# A nanobody against a Bacteroidales helix-turn-helix protein

The nanobody (VHH) in this example covers a helical surface rich in leucine and methionine, together with the neighboring N-terminal stretch, of a helix-turn-helix domain-containing protein from Bacteroidales. Every structure and every effect on binding described here comes from computation, not experiment.

Target sequence: MRKELKVKKSPGDSYTETLLLLMQDMGIDEICRLRGLKPVTVYSHISQLIRERKYNDWSRFISVYEIEAVAKVTAAGGNMENPELKPIFEALGEKINYGKIRLALAVLSLNR

Starting nanobody: EVQLVESGGGVVQPGRSLRLSCAASGFTFSNNNDNWVRQAPGKGLEWIGNINDGGSTNYNPSLKSLVTISRDDSTNTLYLQMNSLRAEDTAIYYCARVESERGGSSRASIFIYWGKGTLVTVSS

Co-folded model of the target and the binder:
Amino acid sequence: MRKELKVKKSPGDSYTETLLLLMQDMGIDEICRLRGLKPVTVYSHISQLIRERKYNDWSRFISVYEIEAVAKVTAAGGNMENPELKPIFEALGEKINYGKIRLALAVLSLNR
Amino acid sequence: EVQLVESGGGVVQPGRSLRLSCAASGFTFSNNNDNWVRQAPGKGLEWIGNINDGGSTNYNPSLKSLVTISRDDSTNTLYLQMNSLRAEDTAIYYCARVESERGGSSRASIFIYWGKGTLVTVSS
């Protein structure tokens, strides 16, 4: 049986609730389970929090090697602002999931 | 169950300081992460910072020099000290507590409690 998440009197911002759970040191799988969300959605929340500089501890979820791999593929022919993920996924041998690709792109955007 | 009540809001002049309180009542677990969050008119929620059950704090980098979070465990009260207030600090300020049951099992419950907020208006 799964842990139960109970939220009382929420002002209703899904990104902020993900952030509160991240600050409790929860991982992506547990956040998905507690919030009833798919992994791609939680990765999207984290990616947006990184882009907005509200969350900085991305190394918990993606390695420098994975970020570098995404960077090489996107530098060769990708639009960094709004890239199509499927070509990136295929160029990486399908070894880095779409959520991690989104995280990598968010981290790479911080240098602009 | 925990109830959170913020207080200390009101109208203040720019440049002044203000301390907000968040009183927690009811049953509580020992593993708490207490947060301050604000919402300016017409804006989304903005996380200010937290204090964990060990007393360590983390802050939104854009606000770090302006705010201090503390907690008095003997009175179960969370504080937010805000300095050098500006008109852009006008917002509803919420406290939020993330609690987990103590234990190593995957069946432990996680609770997020929100207060109903206190309004701070920074105006000359």

Residues are numbered sequentially along each chain, not by an antibody scheme. Each step makes substitutions in the current lead, the best nanobody so far.

## CDR3 and the target's N-terminal stretch

Step 1 makes A96L at the base of CDR3, where alanine only grazes target L20. Predicted affinity is far lower than that of the current lead. No reliable pose emerges, but a plausible inference is that leucine needs more room than this position offers.

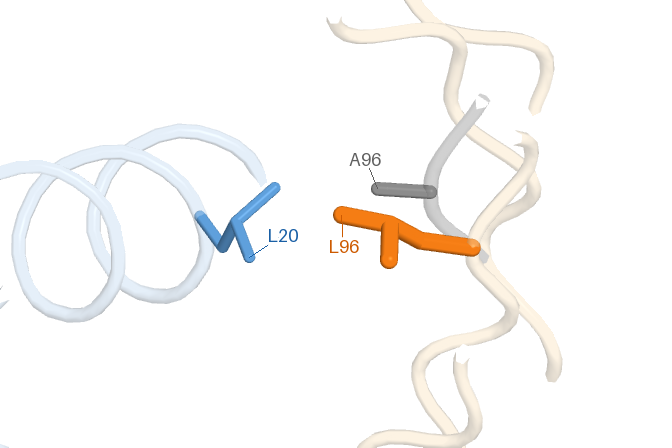
A96L near target L20, with the old side chain gray, the new one orange and target residues blue. The close-ups each come from a single predicted structure, whose polar contacts are dashed; the text follows the consensus of the predictions, so the two can differ.

Step 2 pairs I112V with Y113L. I112 rests against target L5, V7 and L21 and forms backbone hydrogen bonds with target K6 and K8, while Y113 lies against target K8. Modelled affinity decreases, and the binding geometry is uncertain. Both substitutions remove packing surface, so either could be responsible.

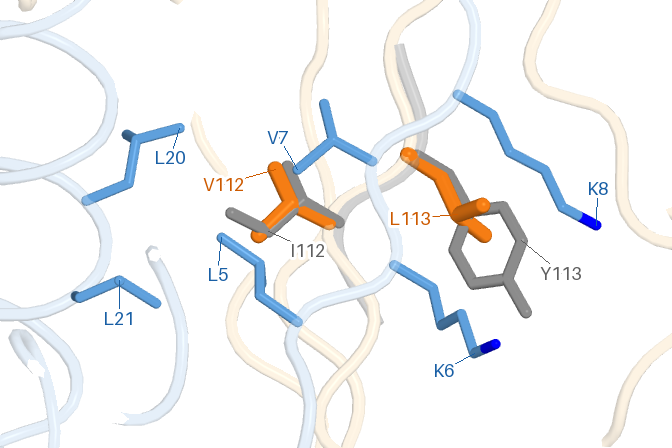
I112V and Y113L with target L5 to K8, L20 and L21.

Step 3 combines A108W and I110Y. A108 brushes target K3 and E4; I110 contacts target K3, L5, M26 and L34 and pairs its backbone with target E4 and K6. Incorporating both is predicted to leave affinity about the same. W108 makes little contact, Y110 retains only target M26 and L34, and binder N33 loses its hydrogen bond to the target M23 backbone. The contacts do not explain this tolerance, and neither substitution is kept.

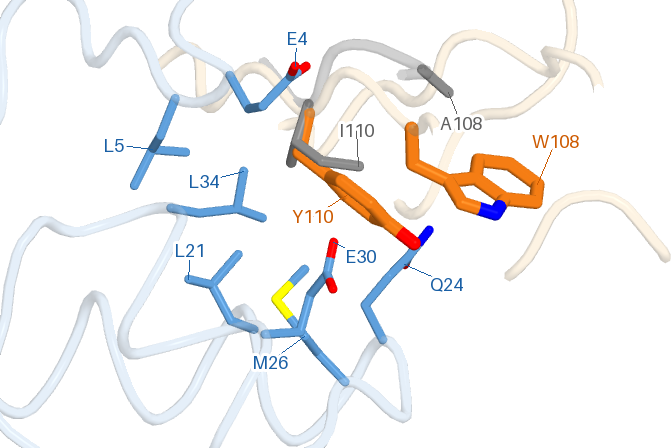
I110Y and A108W with target E4, M26, E30 and L34.

## CDR2 beside the target helix

Step 4 introduces N50L in CDR2, where asparagine just reaches target M23. Computed binding after this substitution is essentially unchanged. Leucine does settle against the methionine, a reasonable nonpolar pairing, but apparently with no net benefit, so N50 stays.

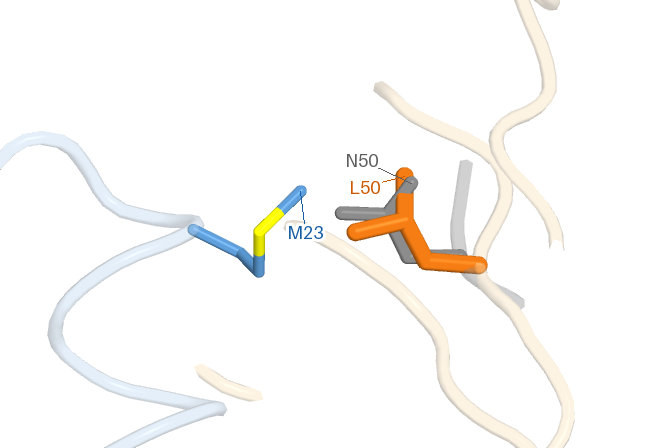
N50L beside target M23.

## Along the CDR3 loop

Step 5 joins G104S, at a position without steady target contact, to I112S, which replaces the side chain lying against target L5, V7 and L21. The variant behaves in the model as a severely compromised binder, with no dependable pose. Loss of hydrophobic packing at 112 is the likelier cause, although replacing glycine could also constrain the loop.

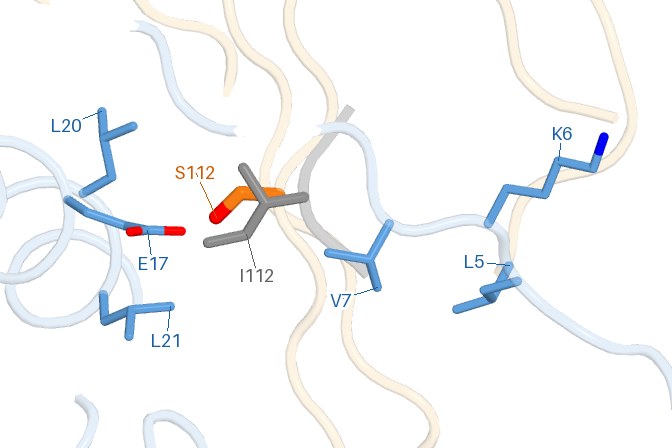
I112S with target L5, V7, L20 and L21.

Step 6 reverses a charge with R107D, where arginine leans on target M1. One would expect this variant to bind more weakly than the current lead. Its placement is unresolved; perhaps a short, acidic side chain cannot supply arginine's reach or charge.

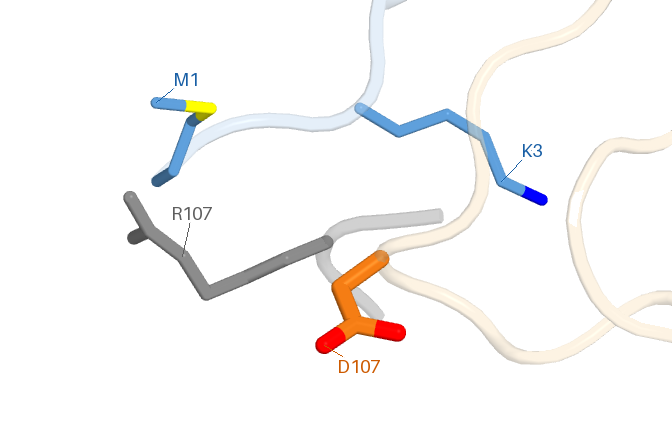
R107D near target M1 and K3.

Step 7 makes I112W alone, again at the contact with target L5, V7 and L21. Predicted affinity is much lower, and no convincing complex forms. Since variants with smaller residues here also lose ground, the site probably depends on isoleucine's shape as well as its hydrophobicity.

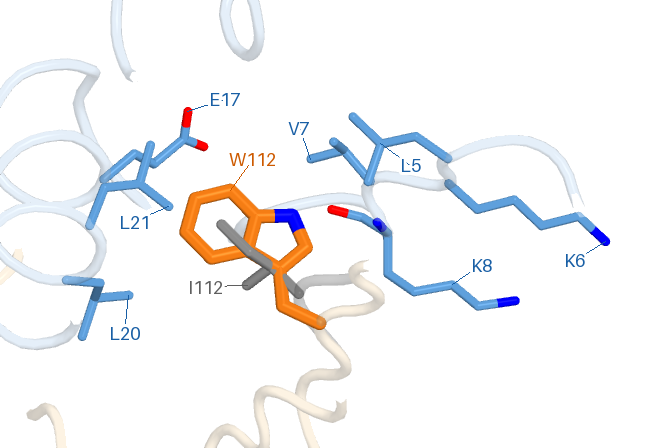
I112W with target L5, V7, E17 and L21.

Step 8 adds two aromatic side chains, S106W and A108Y. S106 lightly touches target K3 and R33, and A108 target K3 and E4. Modelled affinity roughly matches that of the current lead, and the pair is set aside. Both rings stay at the margin, which may explain the indifference, although binder N33 and R107 release target M23 and M1, respectively.

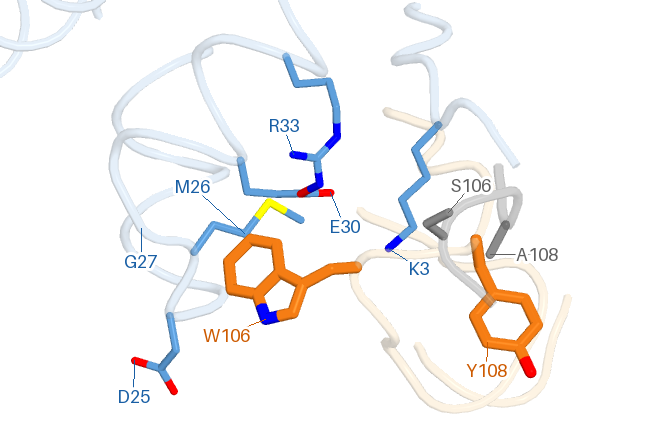
S106W and A108Y near target K3, E30 and R33, with the old binder laid onto the new pose.

Step 9 makes S100E, where serine skims target Q24. Incorporating glutamate is predicted to reduce affinity. No trustworthy pose shows why, but a longer, charged side chain may be difficult to accommodate so near the helix.

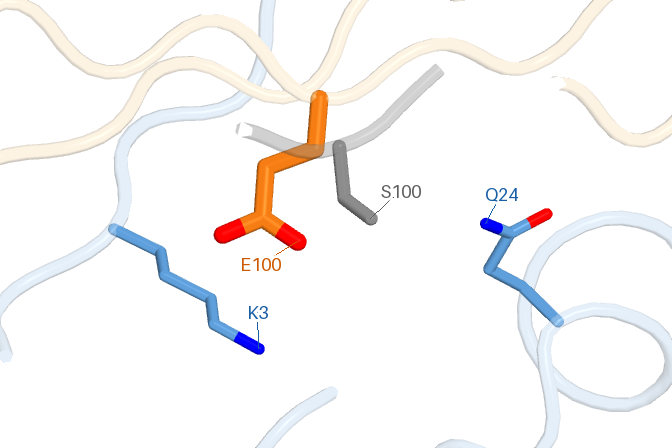
S100E with target K3 and Q24.

Step 10, still on the starting design, combines S109R and Y113W. S109 grazes target E4, and Y113 rests on target K8. Predicted binding after these substitutions is greatly improved, and the variant becomes the current lead.

Neither new residue does much directly: R109 just reaches target L34, and W113 has no persistent contact. Binder R107, however, leaves target M1 to lie against target M26, form a salt bridge with target E30 and make a backbone hydrogen bond with target R33. Binder N33 and N58 lose their hold on target M23. The gain plausibly comes from a reseating of CDR3, which this step cannot assign to either substitution alone.

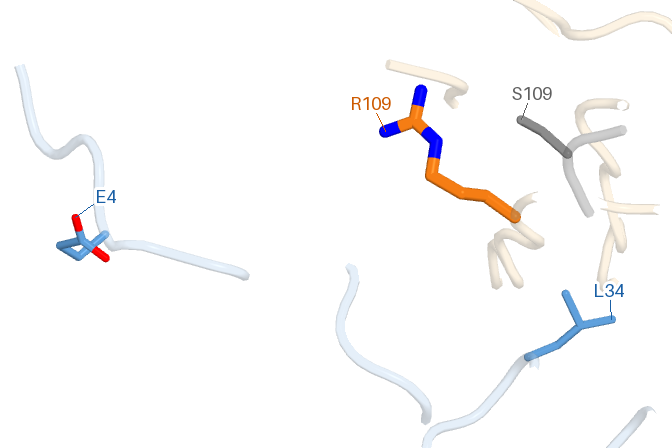
S109R with target E4 and L34.

## CDR3 against the target helices

Step 11 makes R107A and A108T. R107 now spans target M26, E30, R33 and L34, while A108 brushes the last two. The variant behaves computationally as a much poorer binder. A107 only grazes target K3, T108 has no steady partner, and binder N50 loses a hydrogen bond to the target M23 backbone. Removing arginine's salt bridge and packing is the probable cost, though threonine may contribute.

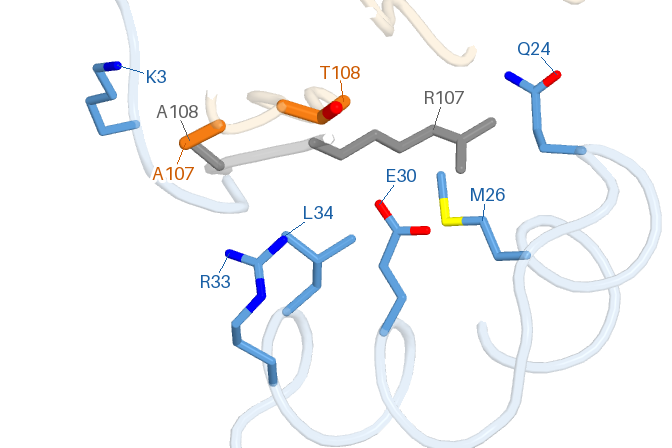
R107A and A108T with target M26, E30, R33 and L34.

Step 12 applies A108W alone, replacing the alanine beside target R33 and L34. One would expect this variant to bind far more weakly than the current lead. Tryptophan engages target M1 and K3, with backbone hydrogen bonds to target R2 and E4, but binder R107 loses its packing on target M26 and its salt bridge to target E30. The new contacts seem a poor exchange. This would also explain the tolerance in step 3, when arginine had no such interactions to lose.

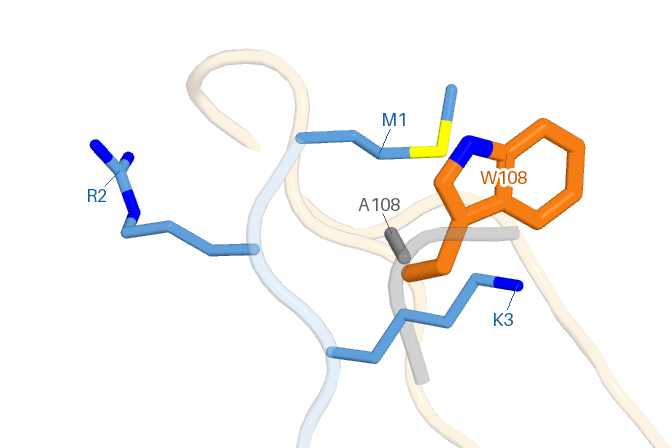
A108W with target M1, R2 and K3, the old binder superimposed on the new pose.

Step 13 pairs V98H with I112Y. V98 sits against target L20, L21 and Q24, and I112 now meets target E17. Predicted affinity is lower than the current lead's. H98 hydrogen-bonds to target Q24 and Y112 covers target E17, L20 and L21, but the pose shifts. Binder E101 gains a salt bridge to target R33 while R107 parts from target M26 and E30, suggesting that the bulkier pair fits only at the expense of better interactions.

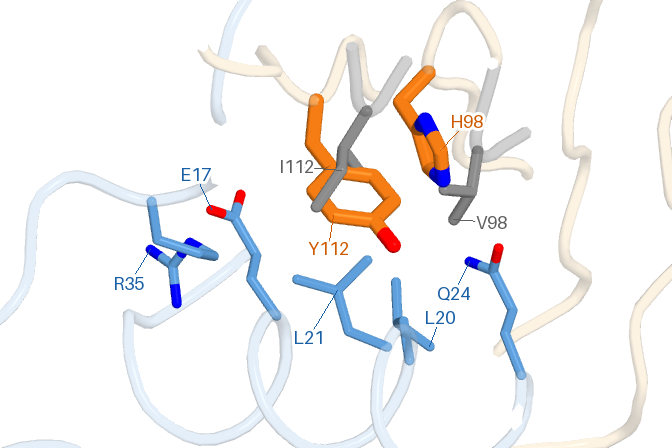
I112Y and V98H with target E17, L20, L21 and Q24.

Step 14 combines I110M and I112W, replacing isoleucines that contact target L21 and L34, and target E17, respectively. Computed affinity decreases sharply, and the complex cannot be placed reliably. Tryptophan's bulk is a likely cause given step 7, while the effect of methionine remains unknown.

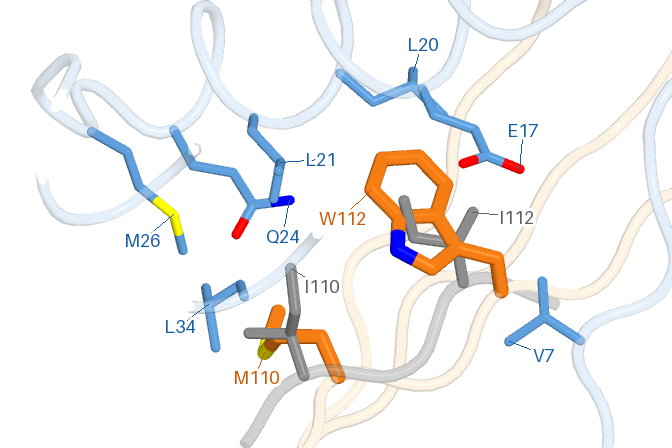
I112W and I110M with target E17, L21, M26 and L34.

Step 15 makes S106I and R107K. S106 skims target R33, and R107 holds the salt bridge to target E30 beside target M26 and L34. Incorporating the pair is predicted to reduce affinity greatly. I106 finds no stable contact, and K107 only brushes target M1. Positive charge alone may be insufficient without arginine's flat, hydrogen-bonding guanidinium group, although S106I could share the blame.

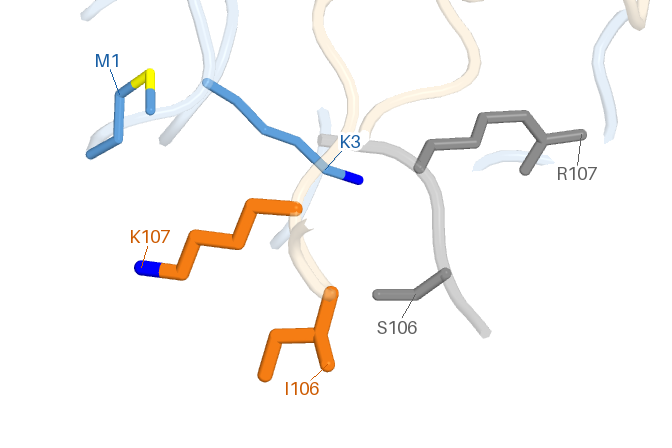
R107K and S106I near target M1 and K3, with the old binder laid onto the new pose.

## CDR2 and the end of the helix

Step 16 introduces N58K, where asparagine makes only glancing contact with target M23. Modelled binding after this substitution is improved, and it joins the current lead. Lysine lies along target M23, hydrogen-bonds to its backbone and forms a salt bridge with target D25. A hydrocarbon stem ending in a positive charge appears well suited to these adjacent nonpolar and acidic residues.

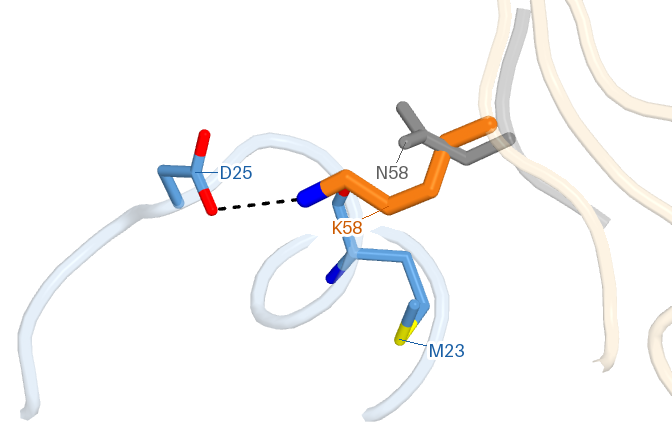
N58K with target M23 and D25.

## CDR1 and CDR3

Step 17 combines N31D in CDR1 with R109S, which restores the starting serine. N31 has no steady target contact, and R109 grazes target E4 and L34. The variant behaves in the model as an improved binder and becomes the current lead. D31 still lacks a partner and S109 scarcely meets target L34, but binder I112 gains packing on target R35, and framework W114 on target E17. The benefit is probably indirect and could come from either substitution. Evidently R109 is dispensable here, which hints that Y113W mattered in step 10.

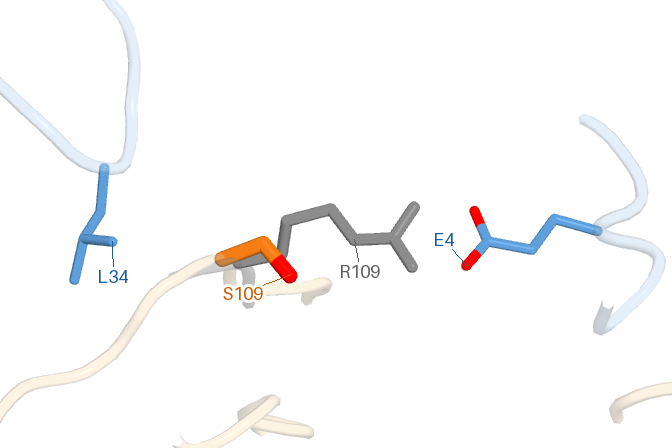
R109S with target E4 and L34.

Step 18 makes V98Q and I112N. V98 contacts target L20, L21 and Q24, and I112 target E17 and R35. One would expect the variant to bind much more weakly than the current lead. Q98 keeps target L20 and hydrogen-bonds to target Q24, but N112 hardly reaches target K8 and E17. Binder I110 also loses target R35, and W114 loses target E17. The amides apparently cannot replace the packing of branched nonpolar side chains.

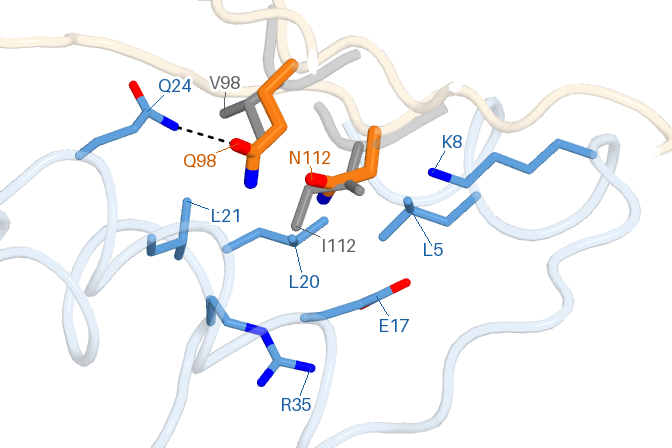
V98Q and I112N with target E17, L20, L21, Q24 and R35.

## The whole interface

The best design overall is that of step 17. It carries N31D, N58K and Y113W and is predicted to bind far better than the start.

Final nanobody: EVQLVESGGGVVQPGRSLRLSCAASGFTFSDNNDNWVRQAPGKGLEWIGNINDGGSTKYNPSLKSLVTISRDDSTNTLYLQMNSLRAEDTAIYYCARVESERGGSSRASIFIWWGKGTLVTVSS

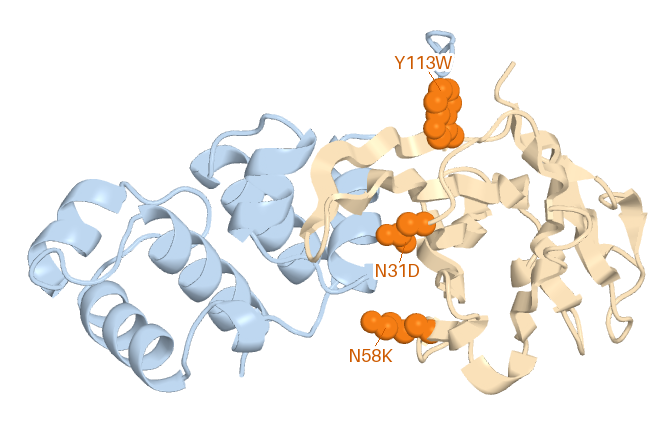
The final complex, with the target pale blue, the binder pale orange and side chains that differ from the start shown as orange spheres.

The predictions favor a nonpolar center of moderately sized, branched side chains: V98 on target L20, L21 and Q24, I110 on target L21, L34 and R35, and I112 on target E17 and R35. Framework aromatics, never varied here, extend it, with W47 on target M23, Y94 on target P11, and W114 across target S10 to G12, T16, E17 and L20.

Around this center, they favor long basic side chains that both pack and pair with an acid: R107 with target E30, and K58 with target D25. Small residues at 96 and 108 suit this arrangement, and D31 and W113 accompany predicted gains without steady contacts of their own. The predictions argue against added bulk at 96, acids at 100 or 107, any of the tested replacements for I112, and new contacts that pull R107 away from target E30.